User: The target is a class I SAM-dependent methyltransferase from Pseudomonadota.

Target sequence: MSLSQSVHDASVMSPTDAISEFMNPGCQRLLDIGCGAGHLSDDLVSGRRTVVALDPFVVPGAPALRIQGDAAPLPVVDDIFDSVLFHWSLHHVPQDQMSLALSEAVRVLTQNGVLYVVEPEPIGSWHEVCQSFHDETAVQNSAAVEVDFLVERSAGRRRRAYYFYEDHFDHFDEWVTELMEMPHNNYCEKAVRSELVKDQFERCRETDKYVLRQRVRMDEIRWD

Starting minibinder: SIEEYIKKVEELLERLEKGEKVTARELNDILVELQREGYISEDLFVDKKDSSLYNPSYDDEPVSKEQIEAMLEMLRKKKEKE

The two are predicted to dock like this:
Amino acid sequence: MSLSQSVHDASVMSPTDAISEFMNPGCQRLLDIGCGAGHLSDDLVSGRRTVVALDPFVVPGAPALRIQGDAAPLPVVDDIFDSVLFHWSLHHVPQDQMSLALSEAVRVLTQNGVLYVVEPEPIGSWHEVCQSFHDETAVQNSAAVEVDFLVERSAGRRRRAYYFYEDHFDHFDEWVTELMEMPHNNYCEKAVRSELVKDQFERCRETDKYVLRQRVRMDEIRWD
Amino acid sequence: SIEEYIKKVEELLERLEKGEKVTARELNDILVELQREGYISEDLFVDKKDSSLYNPSYDDEPVSKEQIEAMLEMLRKKKEKE
């Protein structure tokens, strides 16, 4: 399966496989902004690639180098990373800070550096099932608009691709357990277990499993 | 003790809530002490003197409430484990 510039041709992929296929294979120094627990950052480390993983709630881990901090201002010098990544993270930046966070990402890039912004879209059964207790439509749309503004104001060149993130669950309780264990989220278990949410989850049944799907947009921005 | 560091961080949060500036230097000094005393892992990148990545002008930048709260949450979790 491979990435597609068209939503109609997009494949189901793991987040790691999708970004690995999308990124410049020659990336040697990567900053992952909003890394969460750092699992993706750790997966992206290789023999020739170092990864710096930044999050306000960073926890210890390896092999990526963890830094505690916000997306704006970044605690790093100008002109040092050949790639900067927002992976599912830009929409969590406060709206009045998103433009600054993107400008900071550009500041720390080398002259031939590449910015990657990977964002879920408010489309799909993941979104629909969670909407009543966790609706991220407004922040996801704001992130998309801010990337458009960056491309326009900086005369950047954008390449875009899509994939589907898909999870399978045996039953509702498994899904609730995994949802409640997600870092940086304060979901109310009563709301998650509401009749509405359970009914929405039941509608995701396919044969012998429940399938929750999220469309994901990936933007590569260059200035060469 | 962890309790002493929780109190220090709570004082930083109180200053911020009163409208006082809390700098990255002040927060980072606490992180360095925590690491030196073994309360946080050496895997965390807090000793910025050994890194060409760090921008030293960041020391004077104000920190967000979110950053202070992240440190406080980490310390409270460590206290619960002890």

Advisor: All structures and binding effects discussed here are computed, not measured.

User: The first trial is L to T at position 27, in the binder's second helix, where leucine makes no steady target contact. Is binding predicted to be lost?

Advisor: No, it is predicted to improve, and this variant becomes the parent. T27 makes no steady contact either, and a few contacts elsewhere disappear, so the interface does not explain the gain.

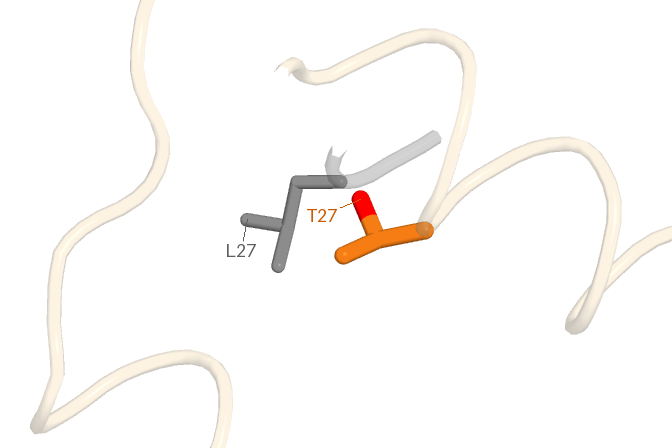
L to T at position 27, with no target residue near enough to draw; close-ups show old side chains gray, new ones orange and target residues blue. Each close-up shows one of several predicted models, with close polar atoms joined by dashes; the text goes by what most predictions agree on, which may be fewer bonds.

User: Next is Q to Y at position 67, in the fourth helix. The glutamine touches target P56 and hydrogen-bonds to Q68. Would the models prefer this variant?

Advisor: No, they strongly prefer the parent. The variant has no reliable pose, perhaps because a rigid ring cannot fit where the flexible glutamine does.

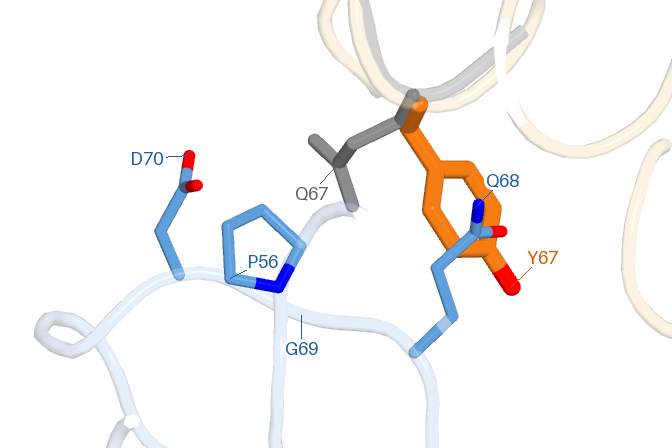
Q to Y at position 67, overlaid on the parent's pose, with target P56, Q68, G69 and D70.

User: Loop residue L44 rests against target R66. Is L to I at position 44 likely to strengthen binding?

Advisor: No, it is probably neutral, so leucine stays. I44 touches target V58 and P60 instead, apparently trading one nonpolar contact for others of similar value.

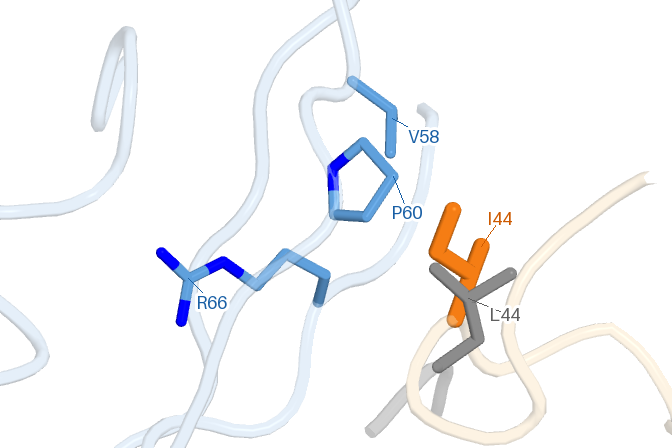
L to I at position 44, with target V58, P60 and R66.

User: Y58, in the third helix, lies against target P73, L74 and P75. Does predicted binding suffer with Y to R at position 58?

Advisor: Yes, severely, and the mutation is dropped. No dependable pose emerges. A flat ring probably suits this proline-rich patch better than a flexible, charged chain.

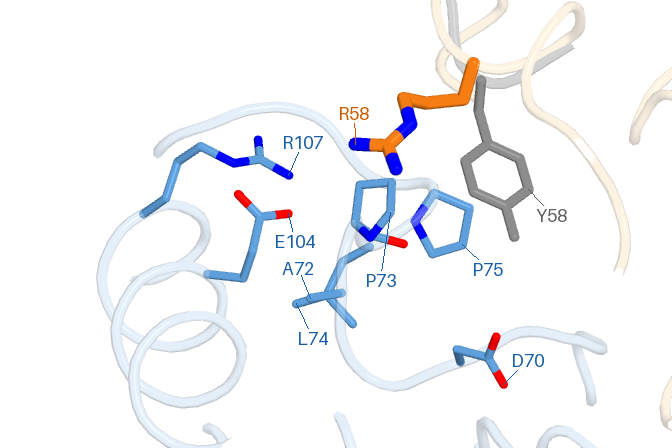
Y to R at position 58, overlaid on the parent's pose, with target P73, L74, P75 and R107.

User: Loop residue L53 touches target R29 and I80 and shares a backbone hydrogen bond with V77. Would L to P at position 53 be favored?

Advisor: No, the parent is predicted to bind far better. The variant cannot be placed with confidence. Proline lacks both leucine's reach and a backbone NH, so it may undermine packing and hydrogen bonding together.

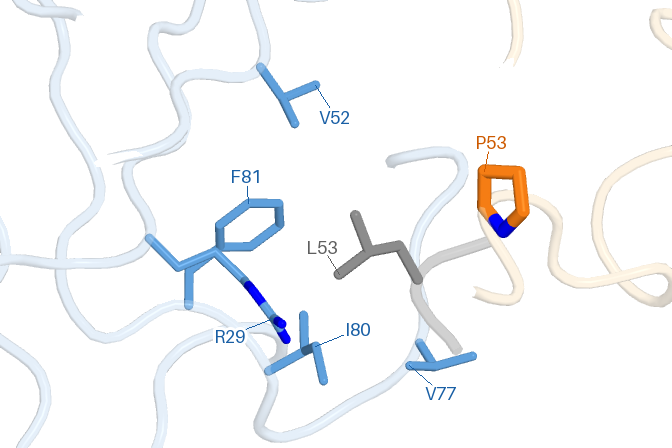
L to P at position 53, overlaid on the parent's pose, with target R29, V77 and I80.

User: Its loop neighbor S52 only grazes target R29, V77 and I80. Is S to W at position 52 likely to tighten binding?

Advisor: Yes, likely, and this becomes the parent. W52 lies against target R29, L65 and I80, while binder L53 gains target V52, V76 and F81. The large ring probably covers surface that serine leaves open, outweighing binder F45's lost contacts with target L65, R66 and I67.

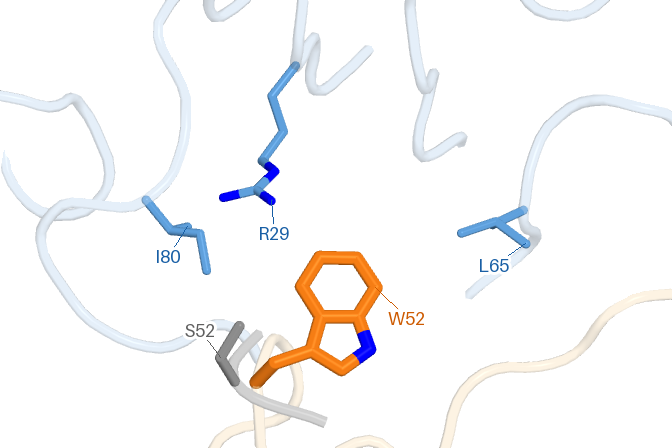
S to W at position 52, with target R29, L65 and I80.

User: Loop residue E42 has no lasting target contact. Is binding expected to fall with E to L at position 42?

Advisor: Yes, a steep fall is predicted, so glutamate stays. The variant has no trustworthy pose, which the contacts do not explain.

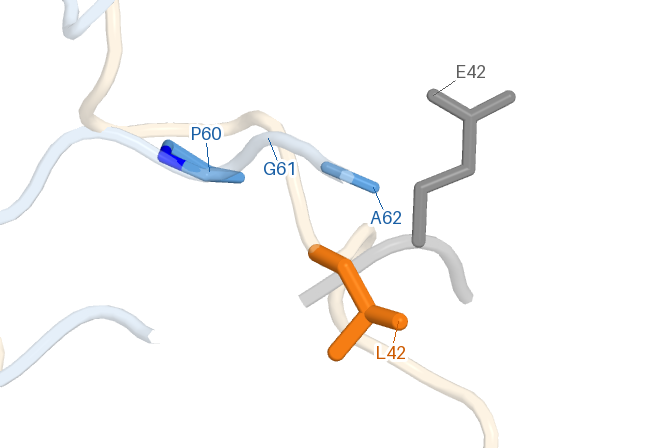
E to L at position 42, overlaid on the parent's pose, with target P60, G61 and A62.

User: In the current parent, L44 shares a backbone hydrogen bond with target R66. Would L to N at position 44 be preferred?

Advisor: Yes, it is predicted to bind far better and becomes the parent. N44 keeps that bond, adds a backbone bond with target G61, touches A62 and L65, and hydrogen-bonds to the backbone of P63. Binder D43 and F45 also gain contacts along this target loop. The amide probably satisfies exposed backbone, which neither leucine's nor isoleucine's side chain can do.

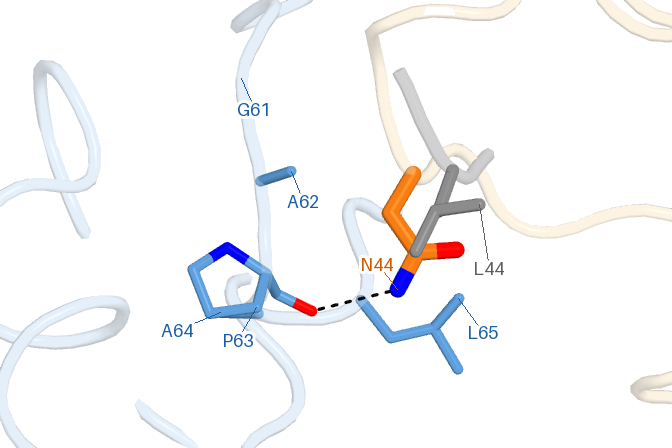
L to N at position 44, with target G61, A62, P63 and L65.

User: Next door, D43 touches target P60 and G61 and hydrogen-bonds to the G61 backbone. Is D to L at position 43 likely to help binding?

Advisor: No, it probably weakens it greatly, and the parent stands. L43 holds no steady contact, and binder N44 loses its backbone bond with target G61. Aspartate's hydrogen bond may help align the two loops.

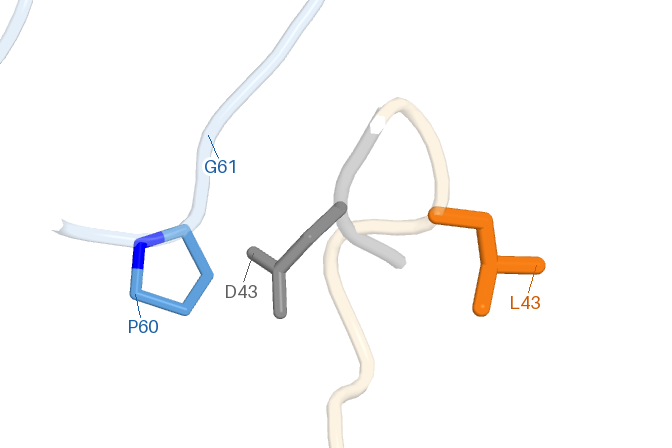
D to L at position 43, with target P60 and G61.

User: In the same loop, F45 sits against target V59, P60 and R66. Is predicted binding lost with F to M at position 45?

Advisor: Yes, it declines sharply, so phenylalanine stays. M45 touches target V58, P60 and R66, but binder D43 loses its hold on P60 and G61. The rigid ring may brace the loop better than a flexible chain.

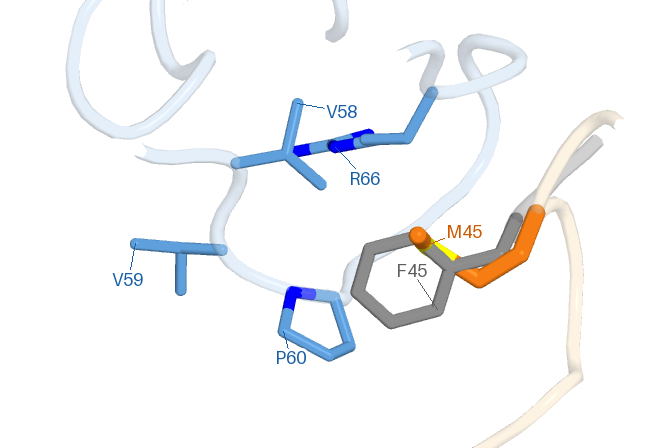
F to M at position 45, with target V58, V59, P60 and R66.

User: Loop residue D50 touches target L65. Would the models favor D to N at position 50?

Advisor: No, they favor the parent by a wide margin. N50 has no steady contact, and binder D43 again loses target P60 and G61, though binder N44 gains contacts there. The negative charge may help set the loop's shape.

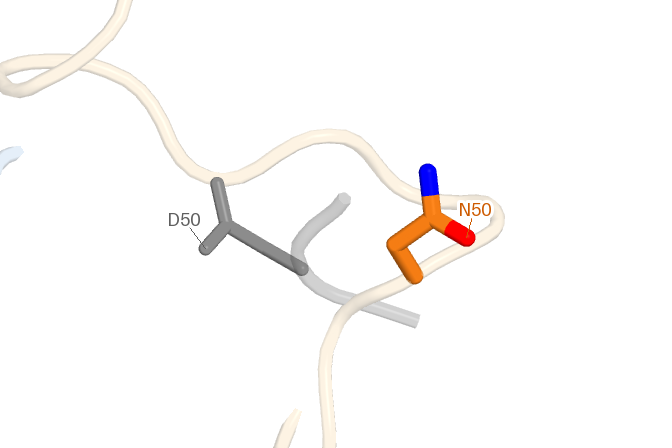
D to N at position 50, with the parent overlaid on the new pose and no target residue near enough to draw.

User: E66, in the fourth helix, leans on target F57. Is E to H at position 66 likely to strengthen binding?

Advisor: No, a large loss is predicted, so glutamate stays. H66 touches target P56 as well as F57, yet binder D43 and N44 lose their hydrogen bonds with target G61. The ring may shift the whole binder, costing more than it adds.

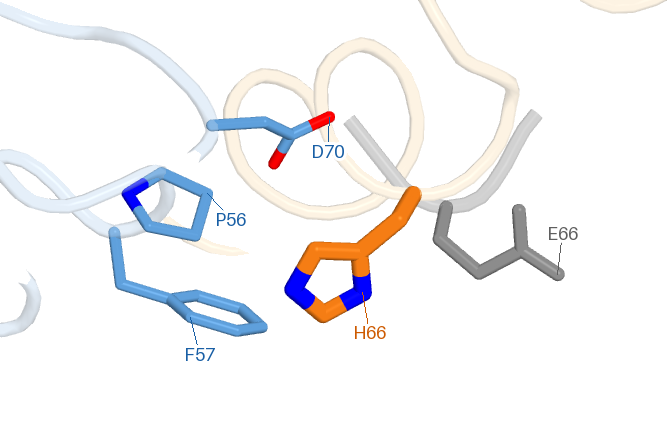
E to H at position 66, with the parent overlaid on the new pose, beside target P56, F57 and D70.

User: L53 now nestles against target V52, V76 and F81, still backbone-bonded to V77. Is binding expected to drop with L to D at position 53?

Advisor: Yes, a large drop is predicted, and leucine stays. As with proline, no reliable pose emerges. Both lose leucine's nonpolar bulk, and aspartate would also put a charge among hydrophobic side chains.

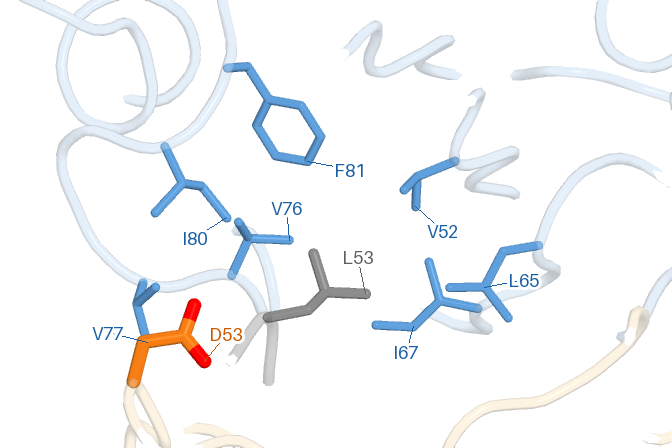
L to D at position 53, overlaid on the parent's pose, with target V52, V76, V77 and F81.

User: D43 touches target P60 and hydrogen-bonds to G61. Would D to P at position 43 be preferred?

Advisor: No, the parent is predicted to bind much better. P43 only brushes target G61, and binder N44 loses its backbone bond there. Like leucine, proline has no side-chain hydrogen-bonding group, which probably explains their shared outcome.

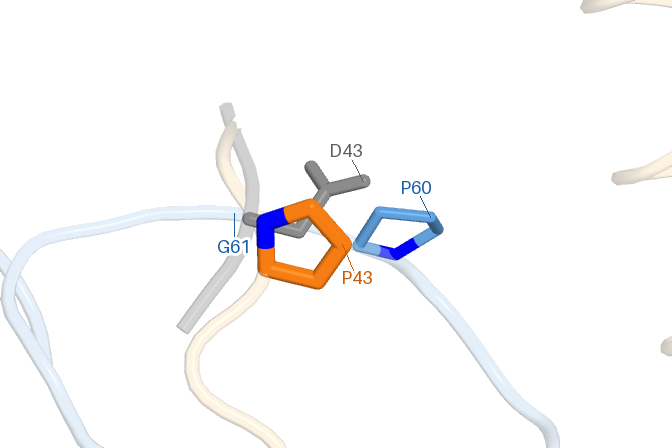
D to P at position 43, with target P60 and G61.

User: A70, in the fourth helix, touches target F57. Is A to I at position 70 likely to improve binding?

Advisor: No, it probably weakens it greatly, so alanine stays. The variant has no convincing pose, perhaps because a branched side chain crowds target F57.

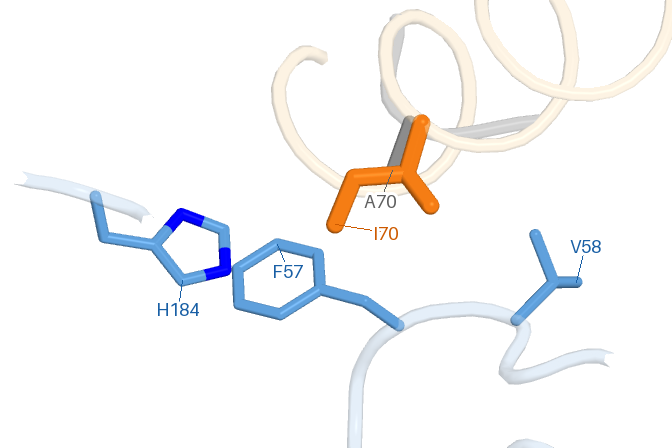
A to I at position 70, overlaid on the parent's pose, with target F57, V58 and H184.

User: Which design is best overall?

Advisor: The one carrying L to T at position 27, S to W at position 52 and L to N at position 44. It has a confidently modelled interface and is predicted to bind far better than the start.

Final sequence: SIEEYIKKVEELLERLEKGEKVTARETNDILVELQREGYISEDNFVDKKDSWLYNPSYDDEPVSKEQIEAMLEMLRKKKEKE

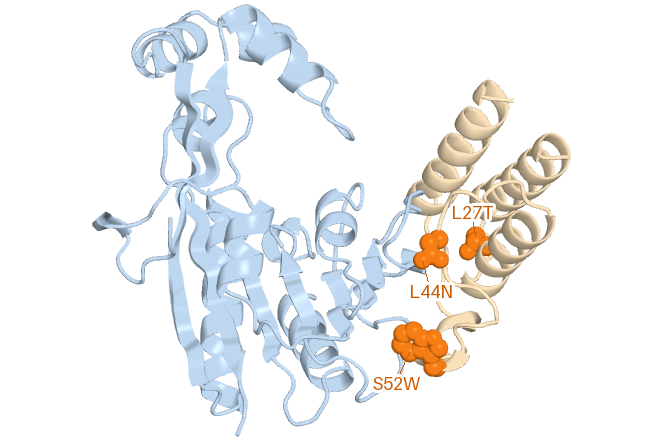
The final complex, with the target pale blue, the binder pale orange and side chains that differ from the start as orange spheres.

User: What does this target want from a binder?

Advisor: The predictions favor small hydrogen-bonding side chains along the target loop from G61 to P63, supplied by binder D43 and N44, with aromatic F45 beside them on target V59, P60 and R66.

They also favor nonpolar bulk further along: binder W52 against target R29 and I80, L53 against target V52, V76 and F81, and Y58 across target P73 to P75. Backbone bonds from binder L53 and N55 to target V77 and P75 accompany this packing.

Near target F57, the models prefer binder E66, Q67 and A70 to the rings or branched chain tried there. They also favor T27, E42 and D50, for reasons the contacts leave unclear.

The changes they disfavor include charge at binder position 53 or 58, proline at 43 or 53, leucine at 42 or 43, and methionine at 45. Extra local contact appears to be a poor trade when it costs the hydrogen bonds to target G61.